# Tuning a nanobody against a bacterial STAS domain-containing protein

The target was a STAS domain-containing protein from bacteria.

Target sequence: MKPIFECDGEVCHISGATTFSYLDGLSKDLLTHAGKQQDMKIDLKQVSDCDSAFVALLMACLQIKKKQNQTLSLFGCPKKVLEMIDVYGLAESGIQIG

Starting nanobody, numbered sequentially along the chain: QVQLQESGGGTVQPGGSLKLSCSAAPEPGFSIDEMGWFRQAPGQEREFVAGIKWSGGSTYYADSVKGRFTISRDNAMNAVYLQMNSVKAEDTAVYYCAALGIGRGDNLIILELYWGQGTQVTVSS

Predicted complex (target, then binder):
């Protein structure tokens, strides 16, 4: 299922599959948004599938936010995303999990 | 960091076959989690073609190439291959190798997506 990235004010929403096969299109949307001079808040409640490629994309966004002295916050993380963050030791990366 | 080098592109007739190769050269401390192929025809968005997970070797394909293309790997060489059979004019594109790399720096795992420079495939009669 093709992922959709939509922003409603300060919070953006991702729905669909955030796997390796869809990463190129999704990365354009997320990296463009991460370049803005504002904290990045993403609701993941409607993510239907994901893999380590999605976590890599989130880390790329975090790198941009850190250079801007801003934050990346994730809400509604799927269990699979939380498990990958734990397995990869990324709890101390600076990514905020709400 | 991971460096990617594609090869094997060229001109092929419709119905013919071509094999693409991509070698990965991870820097010390980096390894490959997944590799795959994407392609971009002129004026089009880059699209997924095929992927292979490094652990377990699971493969998956875009619908447009299922049954015609096969992705495979050589773990010893850190290489991935795309066997293109029964090629069609619509397969004409620049083919990019992509890899998801895992590295460790300053007690933090690094997950990054790397792209090759691309290799041209042209299907023409």
């Amino acid at each position: 299922m093709k992922p959709i990235f939509e922003c409603d004010g300060e919070v953006c929403h991702i729905s669909g599959a955030t796997t390796f096969s869809y990463l190129d299109g999704l990365s354009k949307d997320l990296l463009t948004h991460a370049g803005k001079q504002q904290d990045m808040k993403i609701d993941l409640k409607q993510v239907s599938d994901c893999d380590s490629a999605f976590v890599a994309l989130l880390m790329a966004c975090l790198q941009i936010k850190k250079k801007q002295n801003q934050t990346l916050s994730l809400f509604g993380c799927p269990k699979k995303v939380l498990e990958m963050i734990d397995v990869y030791g990324l709890a101390e990366s600076g990514i905020q999990i709400g | 960091q991971v460096q990617l080098q594609e090869s094997g592109g060229g001109t092929v007739q419709p119905g013919g076959s071509l094999k693409l190769s991509c070698s990965a050269a991870p820097e010390p401390g980096f390894s490959i989690d997944e590799m795959g192929w994407f392609r971009q025809a002129p004026g089009q968005e880059r699209e997924f073609v095929a992927g292979i997970k490094w652990s377990g070797g699971s493969t998956y394909y875009a619908d447009s190439v299922k049954g015609r293309f096969t992705i495979s790997r050589d773990n010893a060489m850190n290489a991935v291959y795309l066997q293109m059979n029964s090629v069609k004019a619509e397969d004409t594109a620049v083919y990019y190798c992509a890899a998801l790399g895992i590295g460790r720096g300053d007690n933090l795992i690094i997950l990054e997506l790397y792209w090759g420079q691309g290799t041209q495939v042209t299907v023409s009669s």

Nothing here was measured; every structure and outcome is a computed prediction.

## Trial 1: I109V

The way I read the prediction, I109V was a non-event for binding. This CDR3 isoleucine rested against target Y88, and valine kept the contact with one carbon fewer. The neighboring binder residue L108 lost its contact with target S93 at no apparent cost. The starting design remained the running best.

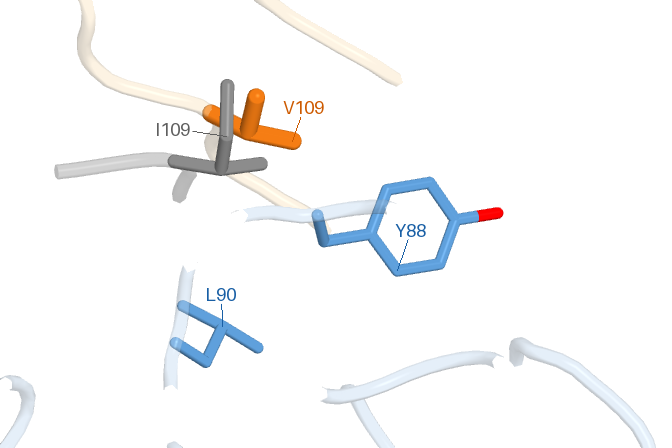
I109V near target Y88 and L90, with the old side chain in gray, the new one in orange and target residues in blue. Dashes in these pictures mark polar contacts in a single prediction; the discussion ignores those that don't recur across predictions.

## Trial 2: L111F

Taken alone, the L111F variant was predicted to bind about as tightly as the running best. Leucine at this CDR3 position lay against target V55, A56 and Y88, and phenylalanine met the same residues. This largely hydrophobic patch seemed to accept a ring without rewarding it, so leucine stayed.

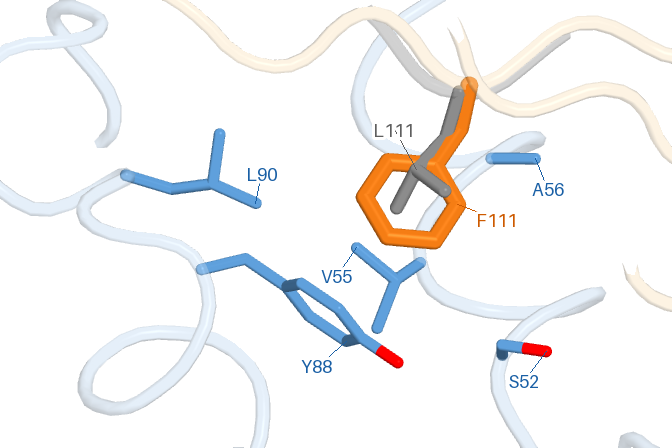
L111F among target S52, V55, A56, Y88 and L90.

## Trial 3: E112Y

Our model estimated that E112Y left binding essentially unchanged. Glutamate and tyrosine both only grazed target A56 from this CDR3 position. Nearby, binder I110 picked up target M59 and binder L111 picked up target S52, but the added contacts brought no clear benefit, and the mutation was dropped.

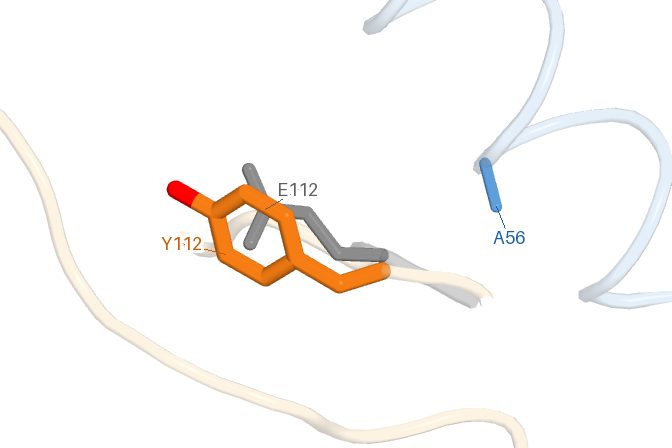
E112Y beside target A56.

## Trial 4: G56D

Introduced into the binder, G56D conserved the predicted affinity. Neither glycine nor aspartate at this CDR2 position made lasting contact with the target, so the new negative charge probably had little to act on. Glycine was retained.

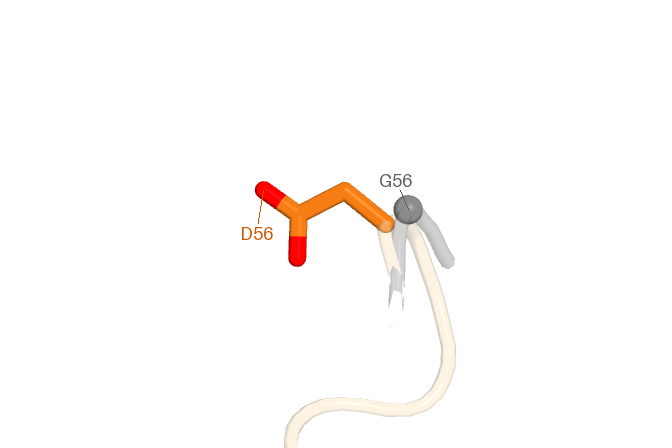
G56D, with no target residue near enough to draw.

## Trial 5: G36K

As I see it, G36K was a predicted loss for binding. This CDR1 glycine lightly touched target F20, and with lysine the binder could not be placed reliably. A long, charged side chain may not fit so close to that aromatic ring, though the uncertain structure leaves this a guess. The mutation was discarded.

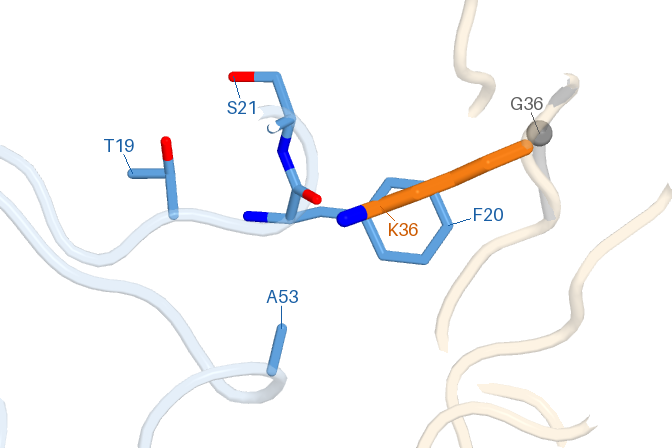
G36K laid onto the earlier design's pose, near target T19, F20, S21 and A53.

## Trial 6: L108N

On its own, the L108N variant was expected to hold the target about as well as the running best. The CDR3 leucine leaned on target L90 and S93, whereas polar asparagine only brushed L90. Binder I102 meanwhile settled against target Y88. With no net advantage, the mutation was set aside.

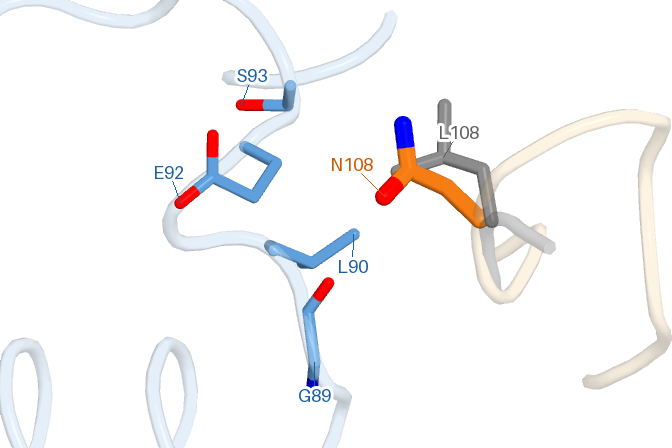
L108N near target G89, L90, E92 and S93.

## Trial 7: L108V

By our model's estimate, L108V made no real difference to binding. The shorter valine gave up leucine's contacts with target L90 and S93 and found no stable replacement, suggesting that those contacts were worth little. The running best stood.

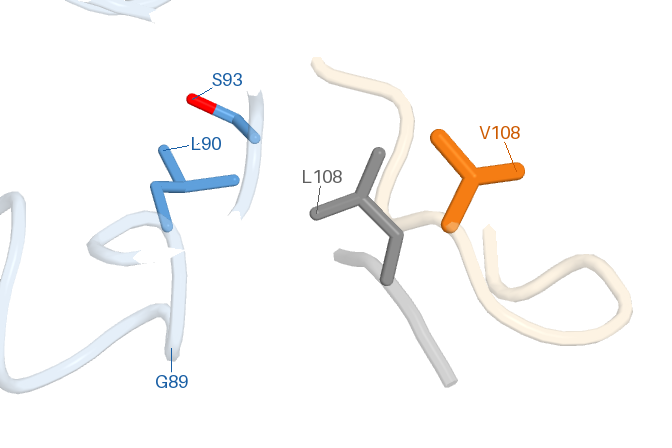
L108V near target G89, L90 and S93.

## Trial 8: I102T

Once in the binder, I102T compromised the predicted affinity. The CDR3 isoleucine had only skimmed target Y88, yet the smaller, more polar threonine left the complex without a dependable arrangement. So light a contact does not explain the loss; perhaps isoleucine helps to shape the loop. It stayed in place.

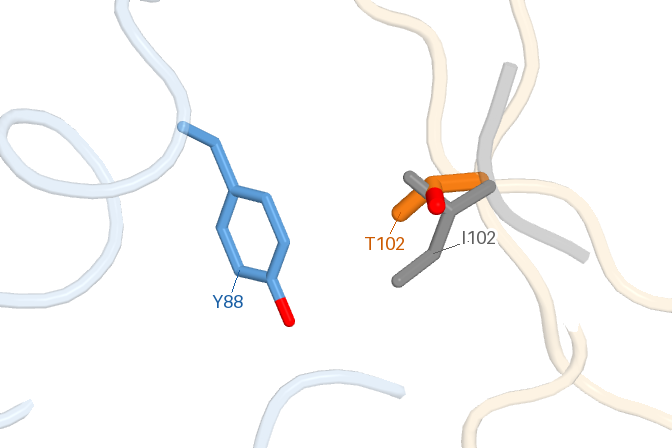
I102T beside target Y88.

## Trial 9: L108M

My reading is that L108M was neutral for predicted binding. Methionine, though hydrophobic and flexible, did not keep leucine's hold on target L90 and S93, and was not adopted. Three different replacements had now weakened or removed those contacts without a penalty.

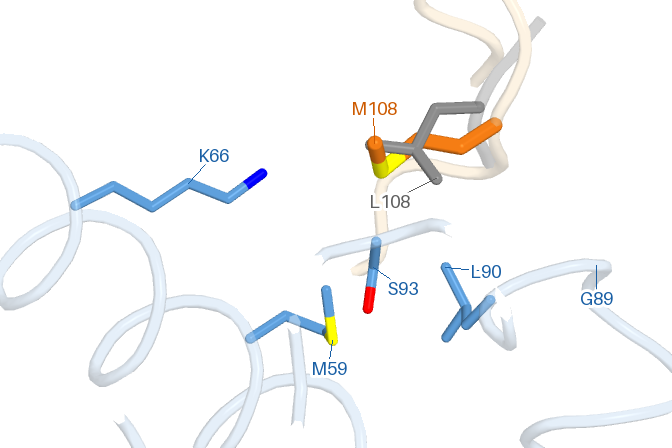
L108M with target M59, K66, G89, L90 and S93.

## Trial 10: Y60F

Taken alone, the Y60F variant was modelled as binding about as tightly as the running best. The CDR2 tyrosine made glancing contact with target F20 and S21. Removing its hydroxyl left no persistent contact there, and binder L108 also let go of target S93. Neither loss seemed to matter, and tyrosine was retained.

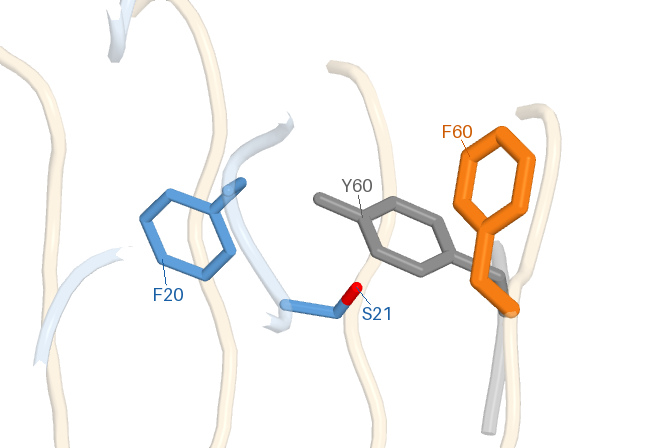
Y60F near target F20 and S21.

## Trial 11: L113V

Our model estimated that L113V boosted binding. Leucine at this CDR3 position pressed against target F20 and L23, while valine kept only L23. Losing a contact does not itself explain a gain, but a smaller hydrophobic side chain may have let the surrounding surfaces fit more comfortably. The L113V design became the running best.

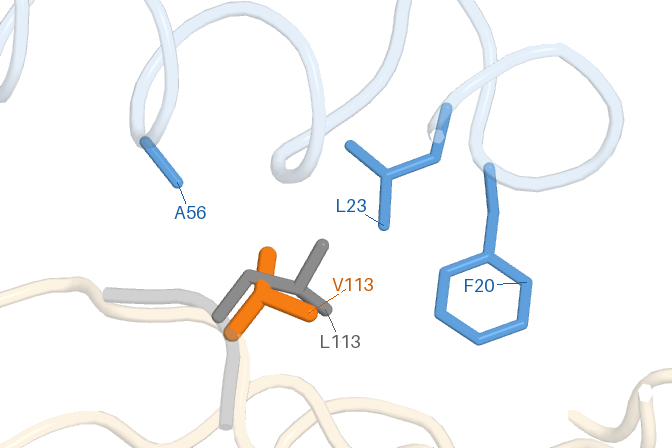
L113V among target F20, L23 and A56.

## Trial 12: L111E

Introduced into the binder, L111E severely compromised the predicted affinity. In the running best, this leucine covered target S52, V55, A56 and Y88; with glutamate, no trustworthy binding arrangement emerged. Burying a charge against a mostly nonpolar patch is costly, which would explain why phenylalanine was tolerated here and glutamate was not. Leucine stayed.

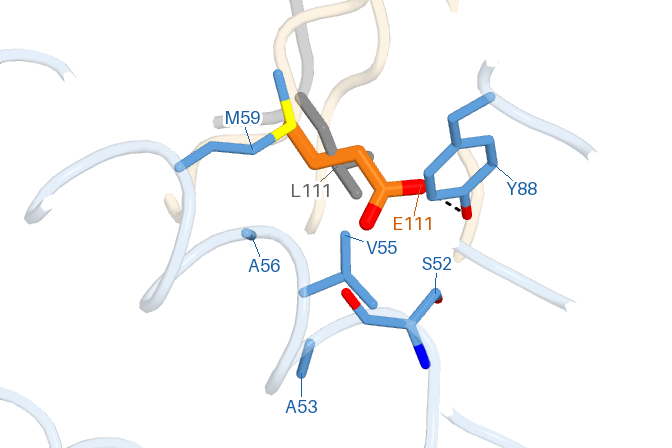
L111E with target S52, A53, V55, A56, M59 and Y88.

## Trial 13: E34Q

The way I see it, E34Q was a gain for predicted binding. The CDR1 glutamate lay against target F20 but put its negative charge near another, on target D51. Neutral glutamine kept the F20 contact and hydrogen-bonded to target D51 and S52.

Binder K53 lost its salt bridge to target D51, but trading repulsion for hydrogen bonds apparently outweighed that. The running best now carried E34Q+L113V.

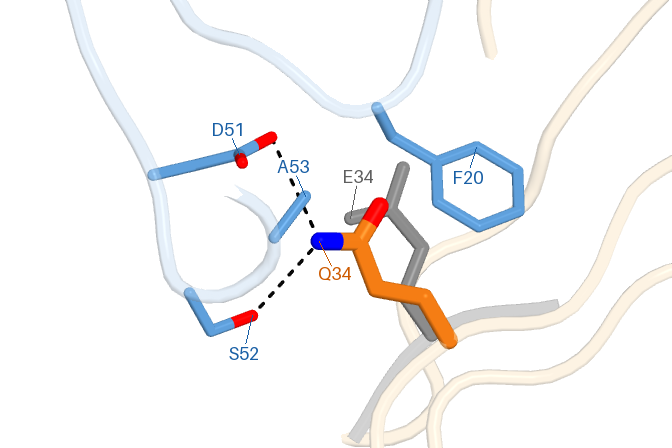
E34Q among target F20, D51, S52 and A53.

## Trial 14: V113I

By itself, V113I was predicted to loosen binding relative to the running best. Isoleucine kept valine's contact with target L23 and added target A56 and L57, but binder Q34 lost its hydrogen bond to target S52. Both leucine and isoleucine had now fared worse than valine, suggesting that an extra carbon here disturbs the wider fit. Valine was kept.

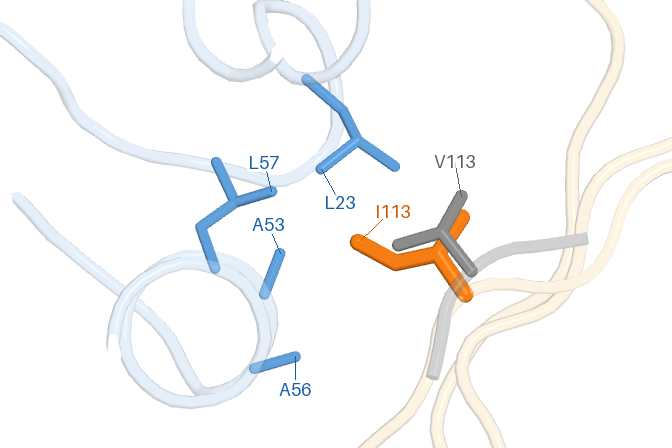
V113I among target L23, A53, A56 and L57.

## Trial 15: Q34A

Our model estimated that Q34A diminished binding. Alanine still touched target F20 but could not make glutamine's hydrogen bonds to target D51 and S52, and binder Y60 lost a contact with target F20. Glutamine therefore seemed to offer more than the mere absence of a negative charge, and it stayed.

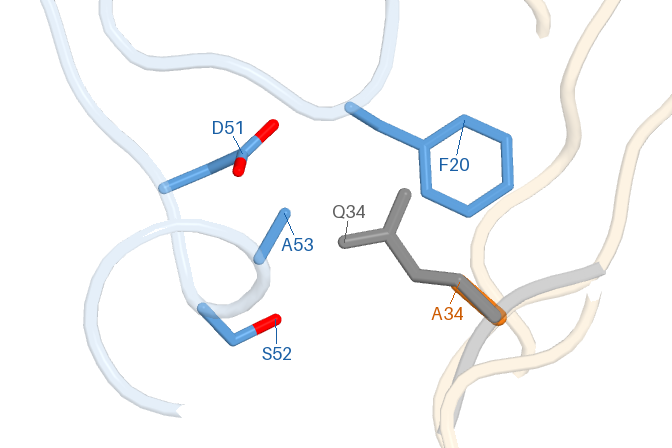
Q34A among target F20, D51, S52 and A53.

## Trial 16: L100V

Placed in the binder, L100V greatly improved the predicted affinity. The CDR3 leucine sat against target S52 and A53; valine kept both and also met target F20. The binder's framework residues F38 and W115 each gained contact with target L23. Plausibly, the shorter side chain let the nanobody nestle closer. L100V joined E34Q+L113V in the running best.

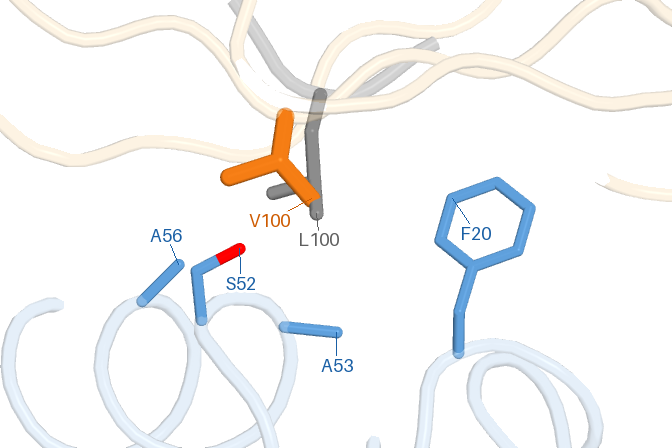
L100V among target F20, S52, A53 and A56.

## Trial 17: I109V

To my eye, I109V was again a non-event for predicted binding. In this newer background, isoleucine's contact with target Y88 gave way to faint touches on target M59 and Y88. Close packing from this position appeared dispensable, and the running best was unchanged.

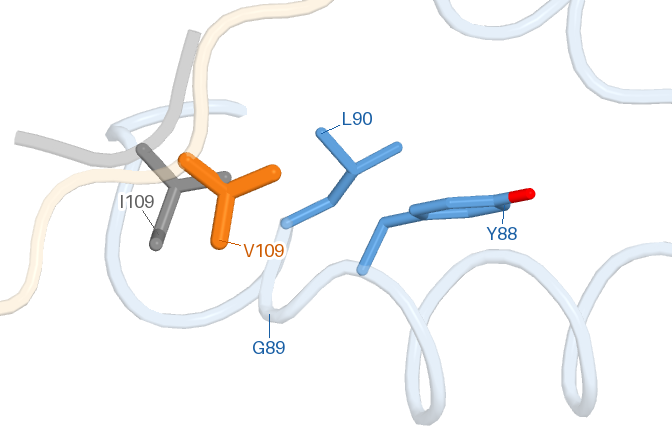
I109V near target Y88, G89 and L90.

## Trial 18: G56S

Taken alone, the G56S variant was expected to bind as tightly as the running best. Serine, like glycine and aspartate before it, found no consistent partner on the target from this part of CDR2. It was not carried forward.

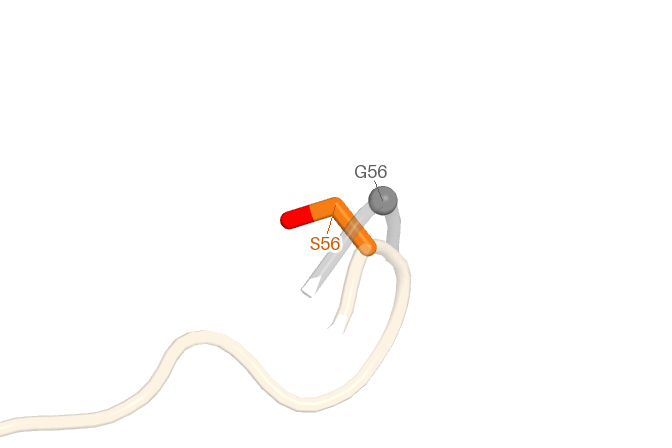
G56S, with no target residue within drawing range.

## Trial 19: K53Y

Our model estimated that K53Y did not appreciably change binding. The CDR2 lysine by now only grazed target D51, whereas tyrosine formed a hydrogen bond to it. That bond may have done little more than replace one with water, and the mutation was not kept.

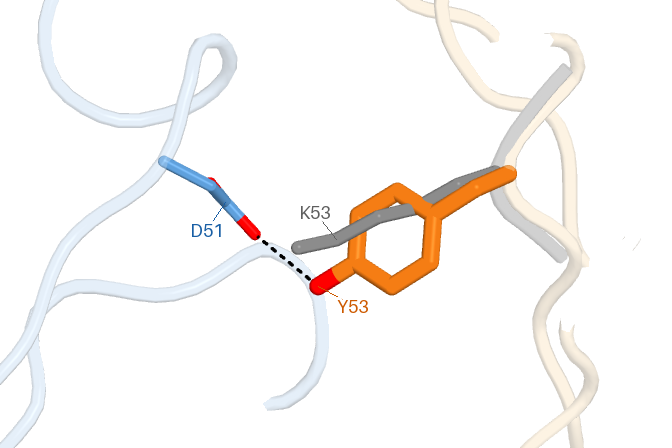
K53Y beside target D51.

## The final design

The overall best was E34Q+L100V+L113V, which had a confidently modelled interface and was predicted to bind far better than the starting nanobody.

Final sequence: QVQLQESGGGTVQPGGSLKLSCSAAPEPGFSIDQMGWFRQAPGQEREFVAGIKWSGGSTYYADSVKGRFTISRDNAMNAVYLQMNSVKAEDTAVYYCAAVGIGRGDNLIILEVYWGQGTQVTVSS

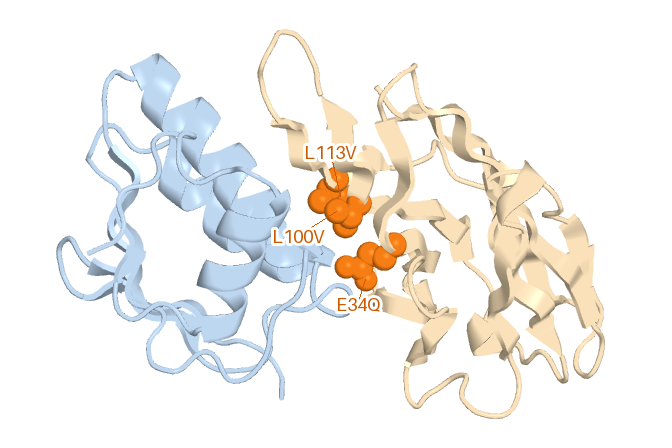
The final complex, with the target in pale blue, the binder in pale orange and the E34Q+L100V+L113V side chains as orange spheres.

## What this target wants from a binder

The predictions favored compact hydrophobic side chains facing target F20, L23 and A53. Valine beat leucine at binder positions 100 and 113, and also beat isoleucine at 113, even though isoleucine reached more of the target. Beside target D51 and S52, they favored a neutral hydrogen-bonding side chain, glutamine, at binder position 34. Around target V55, A56 and Y88, they preferred leucine or phenylalanine at binder position 111, and isoleucine over threonine at 102.

The rest of the modelled interface came from binder residues that were never varied. The aromatic F38, F48 and W115 covered the area around target F20 and L23, binder R46 formed a salt bridge with target D24, and binder D33 hydrogen-bonded to target S52.

On the binder, the predictions argued against negative charge at 34 or 111, alanine at 34, lysine in place of G36, and extra bulk at 100 or 113. The mutations tried at 53, 56, 60, 108, 109 and 112 made little difference. Overall, they favored a close fit and compatible charges over simply adding contacts.